Student: The target is an N-acetyltransferase from Haloarculaceae, possibly a single domain of it: MPGPVFCHSERLTYRLVDEGDYEFVRSNWNNPHVWRRMPINEALSRDGIAEWVEADETMHLLVCSDDDPETPLGLVYLFDIAPRSGHAELGYWLVPEAQGQGYATEAVDRCLQFAFGDQRLHKVIARIFAANGPSRRVVERFDFREEGRLREYHYTDGEYRDLLIYGLLSSEWDSA

The starting nanobody, numbered sequentially along its chain, is: EVQLVESGGGLVQAGGSLRLSCVASGITISKKFSAWYRQPPGNERDWVATIYRNMTGYADSVKGRFTVSRDNAKNTLYLQMNSLEPEDTATYYCWDDSEKIWGQGTLVTVSS

How does it sit?

Tutor: All structures and outcomes here are computed, not measured. The binder's CDR2 residues Tyr52 and Met55 cover the target's Leu16, Met59, Phe114 and Gln119, while Trp47 and Thr50 lie along its Phe6 strand. The binder's Lys32 and Lys100 form salt bridges with the target's Asp18.

Student: Is the binder's Asp97 to Glu mutation predicted to outperform the starting design?

Tutor: No, it underperforms. Asp97, in CDR3, sits near the target's like-charged Asp18. Glutamate keeps that charge, and no reliable pose emerges.

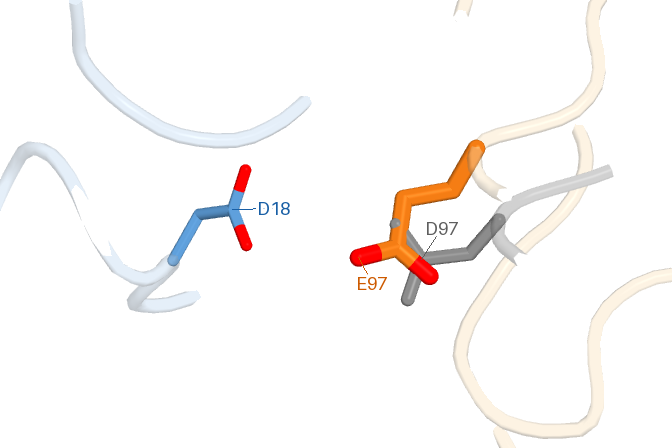
Asp97 to Glu near Asp18, with the old side chain gray, the new one orange and the target blue. These views use one predicted model apiece and draw its polar contacts as dashes; the text counts only contacts that most of the models share.

Student: How does Met55 to Leu fare?

Tutor: It is predicted to fare worse. Methionine rests on the target's Met59, Phe114 and Gln119; leucine leaves the pose uncertain, perhaps because it is shorter and branched.

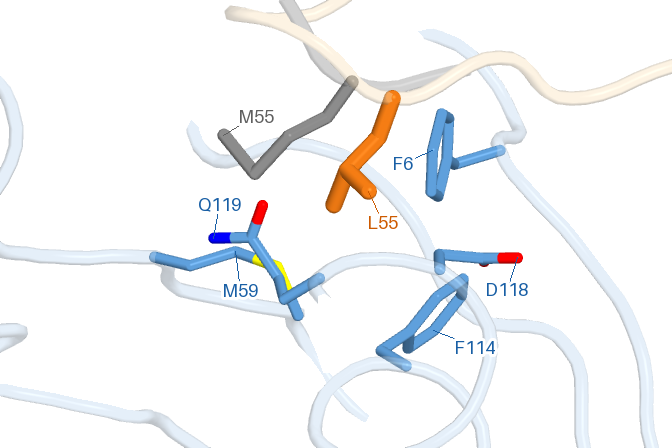
Met55 to Leu beside Met59, Phe114 and Gln119.

Student: Could Met55 to Phe cost the binder some grip?

Tutor: No, the predicted grip tightens, making this the running best. Phenylalanine keeps methionine's partners and adds the target's Phe6, so a broad ring seems to fill this hydrophobic patch better.

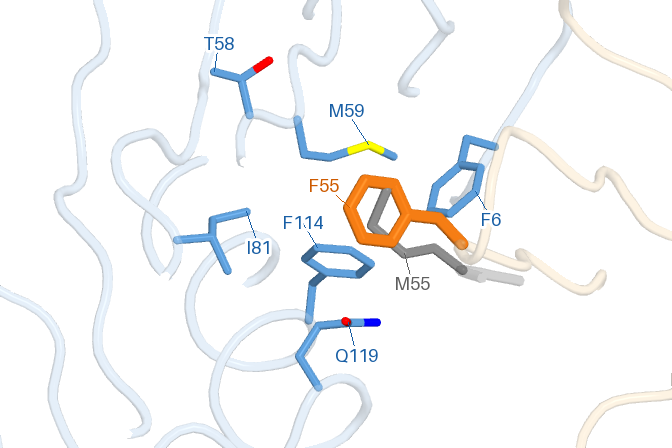
Met55 to Phe among Phe6, Met59, Phe114 and Gln119.

Student: Does Gly57 to Phe outperform the running best?

Tutor: No, it is predicted to underperform badly. This CDR2 glycine just grazes the target's Phe6. With a ring there, no dependable pose is found, possibly for lack of room.

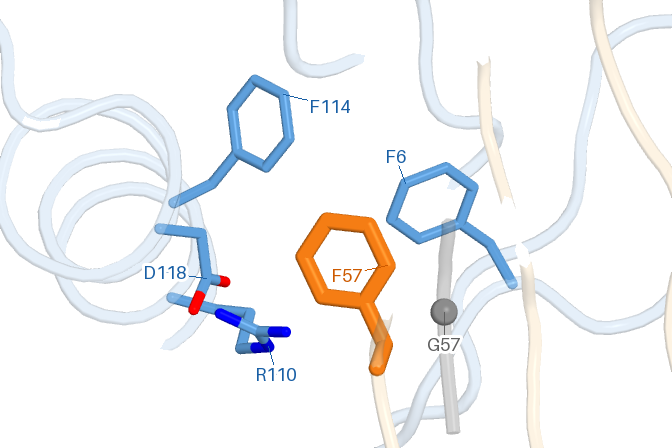
Gly57 to Phe near Phe6, Arg110, Phe114 and Asp118.

Student: How does a trial combining Phe33 to Val, Asn54 to Gln and Gly57 to Ala fare?

Tutor: About equally in the predictions, so it is not kept. The pose shifts and Ala57 settles on the target's Phe6, while Gln54 makes only glancing contact. In CDR1, Val33 retains the target's Pro4 but loses Leu16 and Asp18, and Lys32's salt bridge breaks. Gains and losses may cancel.

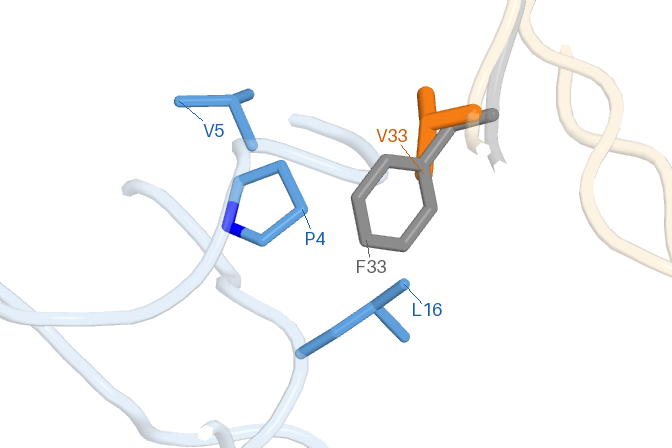
Phe33 to Val near Pro4, Val5 and Leu16, with the old binder laid onto the new pose.

Student: Could Thr50 to Ser with Gly57 to Ala loosen the grip?

Tutor: No, the modelled grip tightens, and both carry forward. Position 50's hydrogen bond moves from the target's Val5 backbone to Phe6's, and the binder's Ala57, Phe33 and Tyr52 now press on Phe6. That snugger fit may outweigh losing Lys32's salt bridge and Trp47's hydrogen bond, though neither mutation can be credited alone.

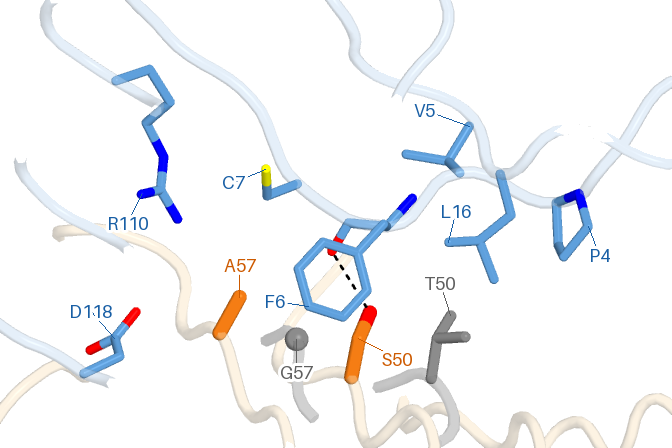
Thr50 to Ser and Gly57 to Ala around Val5, Phe6 and Cys7.

Student: Does Ser50 to Thr with Phe55 to Tyr outperform the running best?

Tutor: No, predicted binding is far worse. Thr50 bonds to the target's Val5 again, and Tyr55 lacks the contacts Phe55 now has with Thr58 and Ile81. The binder's Arg53 also loses its bond to Thr58. Tyrosine's hydroxyl may suit this greasy patch poorly, but either change could be responsible.

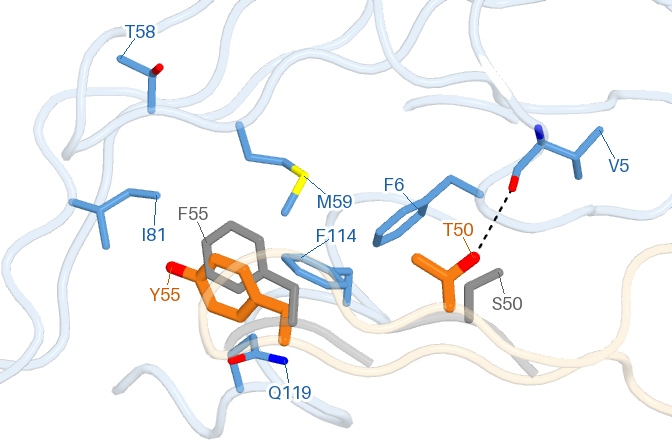
Phe55 to Tyr and Ser50 to Thr near Val5, Phe6, Thr58 and Ile81.

Student: How do Lys31 to Glu, Thr56 to Ser and Tyr58 to His fare together?

Tutor: Worse, by prediction. Binder positions 31 and 58 make no lasting contact before or after, and position 56 only skims the target, so the contacts don't explain it.

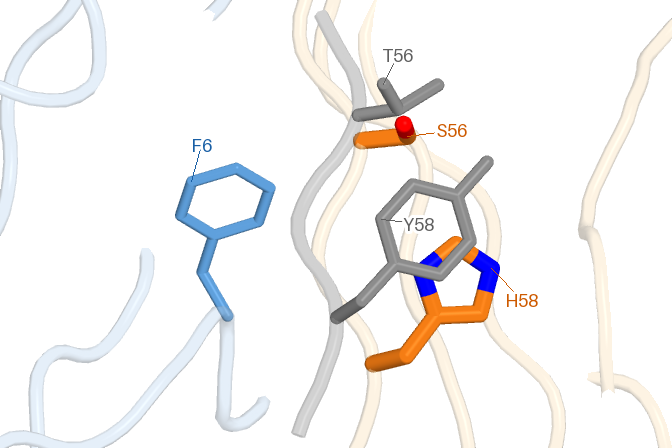
Thr56 to Ser and Tyr58 to His, with Phe6.

Student: Could Phe33 to Val, Thr56 to Ser and Asp97 to Ser together cost some grip?

Tutor: No, the computed grip tightens, giving a new running best. Val33 keeps the target's Pro4, Phe6 and Leu16, and the backbone of Ser56 bonds to Gln119. Ser97 meets Pro4, and Lys32 regains its salt bridge with Asp18. Removing a negative charge beside Asp18 plausibly helps, but the credit cannot be divided.

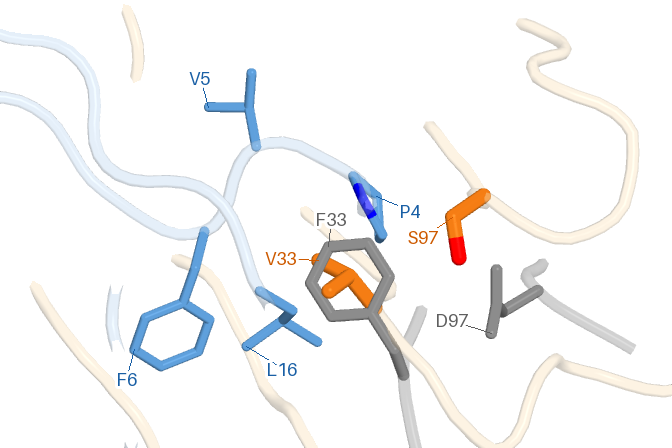
Phe33 to Val and Asp97 to Ser near Pro4, Phe6 and Leu16.

Student: Does combining Ser50 to Thr, Tyr52 to Phe and Ala57 to Phe outperform the running best?

Tutor: No, it falls far behind in the predictions. Phe57 reaches the target's Arg110, Phe114 and Asp118, but the pose shifts: Phe52 loses Leu16, Phe55 loses Met59, and Lys32's salt bridge goes. Thr50 still bonds to Phe6. Bulk at 57 may be prying the binder out of place.

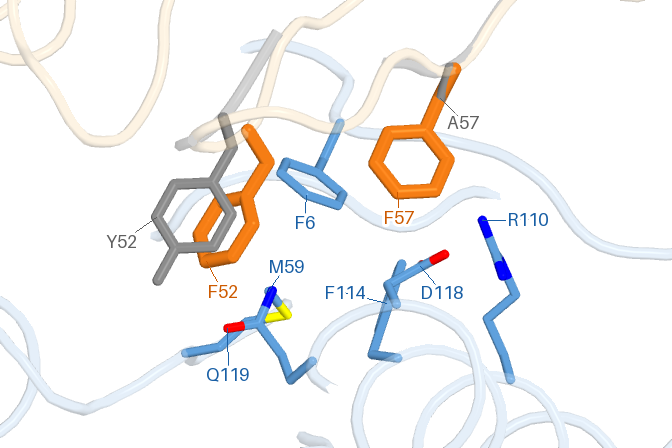
Ala57 to Phe and Tyr52 to Phe near Phe6, Met59 and Phe114, with the old binder laid onto the new pose.

Student: How does Arg53 to Ala with Phe55 to Leu fare?

Tutor: Far worse as modelled, with no trustworthy pose. Arg53 only brushes the target's Val53 to Thr58 stretch, whereas Phe55 is well packed. Losing the ring is the likelier cause, since leucine also did poorly there alone.

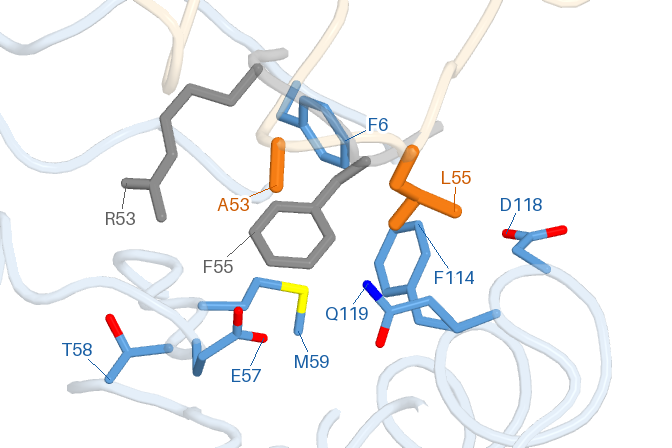
Phe55 to Leu and Arg53 to Ala near Thr58, Met59 and Phe114.

Student: Could Ala57 to Ser weaken the grip?

Tutor: Yes, the predicted grip loosens sharply, although serine keeps the target's Phe6 and adds hydrogen bonds to Arg110 and Asp118. Perhaps those bonds don't repay the cost of stripping water from polar groups.

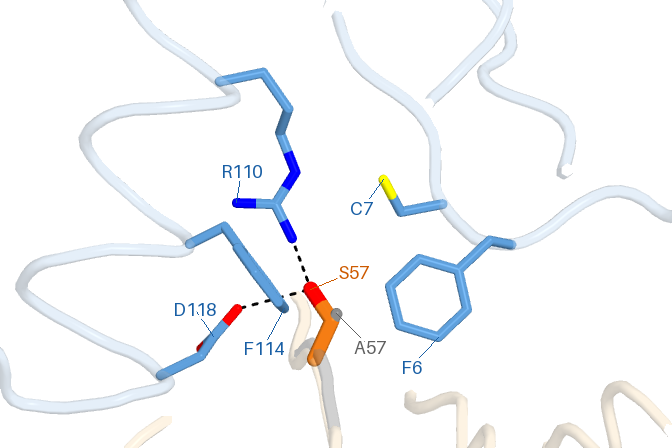
Ala57 to Ser beside Phe6, Arg110 and Asp118.

Student: Do Ser50 to Thr, Phe55 to Tyr and Ser56 to Thr together outperform the running best?

Tutor: No, they are predicted to underperform heavily. These positions hold the target's Phe6, Phe114 and Gln119, and the variant has no convincing pose. This echoes the earlier pairing of Thr50 and Tyr55, without separating them.

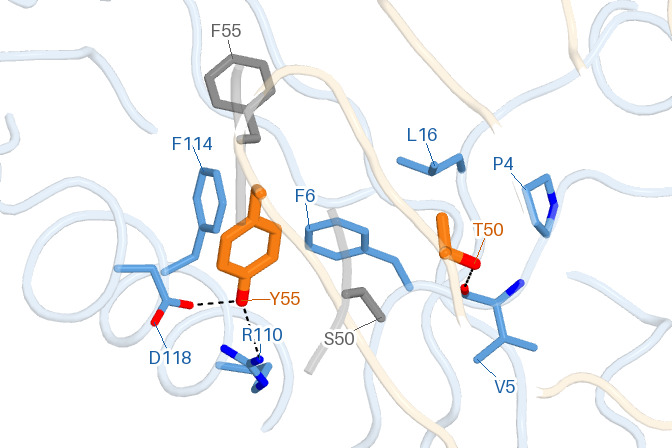
Phe55 to Tyr and Ser50 to Thr near Phe6, Leu16 and Phe114.

Student: How does Tyr52 to Ile fare?

Tutor: Far worse in the predictions. Isoleucine keeps the target's Phe6 and Leu16 but loses Met59, and Lys32's salt bridge disappears. It is probably too short to span the site.

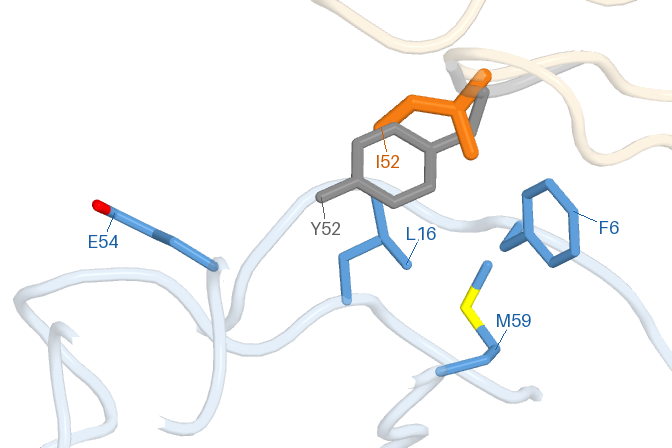
Tyr52 to Ile among Phe6, Leu16 and Met59.

Student: Could Tyr58 to His alone cost some grip?

Tutor: No, the expected grip stays about as before, so tyrosine remains. Its backbone now bonds to the target's Asp118. Histidine keeps that and adds bonds to Arg110 and Asp118, with no evident benefit.

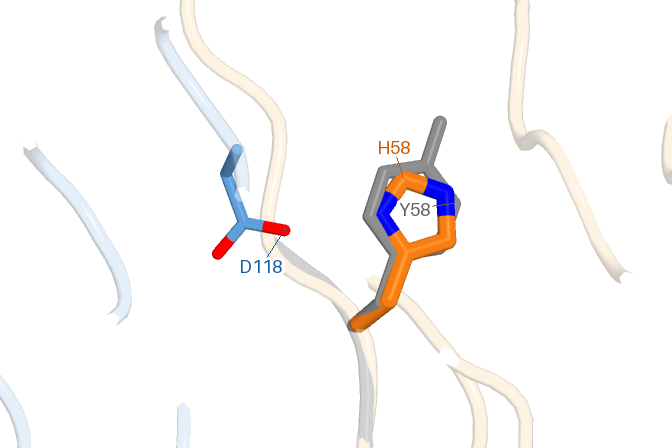
Tyr58 to His beside Asp118.

Student: Does Lys32 to Arg outperform the running best?

Tutor: No, they are predicted to perform alike, and lysine stays. Either positive side chain pairs with the target's Asp18.

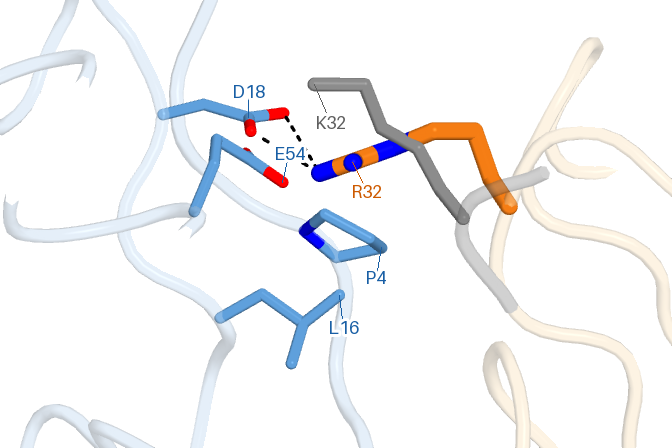
Lys32 to Arg near Leu16, Asp18 and Glu54.

Student: How does Ser56 to Arg fare?

Tutor: About equally as computed, so serine stays. Arginine gives up the backbone bond to the target's Gln119 and only grazes its neighbours, suggesting that bond is dispensable.

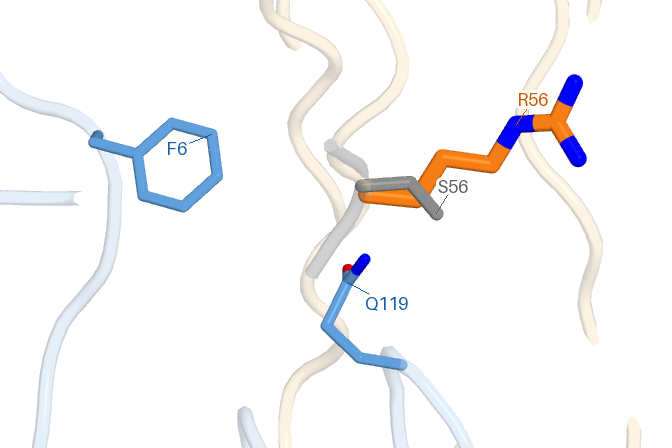
Ser56 to Arg near Phe6 and Gln119.

Student: Could Tyr52 to Leu cost some grip?

Tutor: Yes, the predicted grip loosens greatly. Like isoleucine, leucine keeps the target's Phe6 and Leu16 but misses Met59, and Lys32's salt bridge is lost. Hydrophobicity without tyrosine's reach seems insufficient.

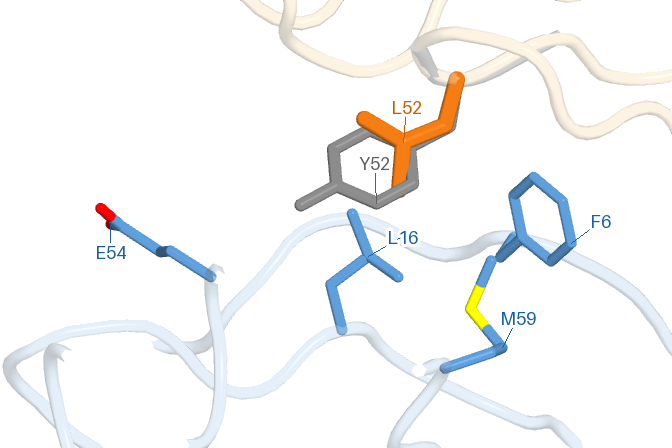
Tyr52 to Leu among Phe6, Leu16 and Met59.

Student: Which design is best overall?

Tutor: The one carrying Phe33 to Val, Thr50 to Ser, Met55 to Phe, Thr56 to Ser, Gly57 to Ala and Asp97 to Ser. It is predicted to bind far better than the start, with a confidently modelled interface.

Its sequence is: EVQLVESGGGLVQAGGSLRLSCVASGITISKKVSAWYRQPPGNERDWVASIYRNFSAYADSVKGRFTVSRDNAKNTLYLQMNSLEPEDTATYYCWDSSEKIWGQGTLVTVSS

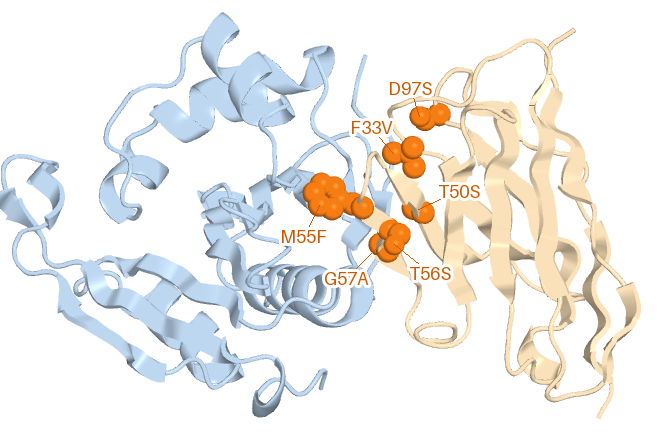
The final complex, target pale blue and binder pale orange, with side chains that differ from the start as orange spheres.

Student: What does this target want from a binder?

Tutor: The predictions favor close packing around the target's Phe6 and the neighbouring Met59 and Phe114 patch. On the binder, that means phenylalanine at 55, tyrosine at 52 and a small, nonpolar alanine at 57, with Ser50 bonding to the Phe6 backbone. They also favor a positive residue at 32 facing the target's Asp18. Val33 and a neutral Ser97 fit, though their benefit appears only in combination, and positions 56 and 58 tolerate some change.

They disfavor leucine at 55, isoleucine or leucine at 52, phenylalanine or serine at 57, glutamate at 97, and Thr50 paired with Tyr55. Extra hydrogen bonds alone are no guarantee of better predicted binding.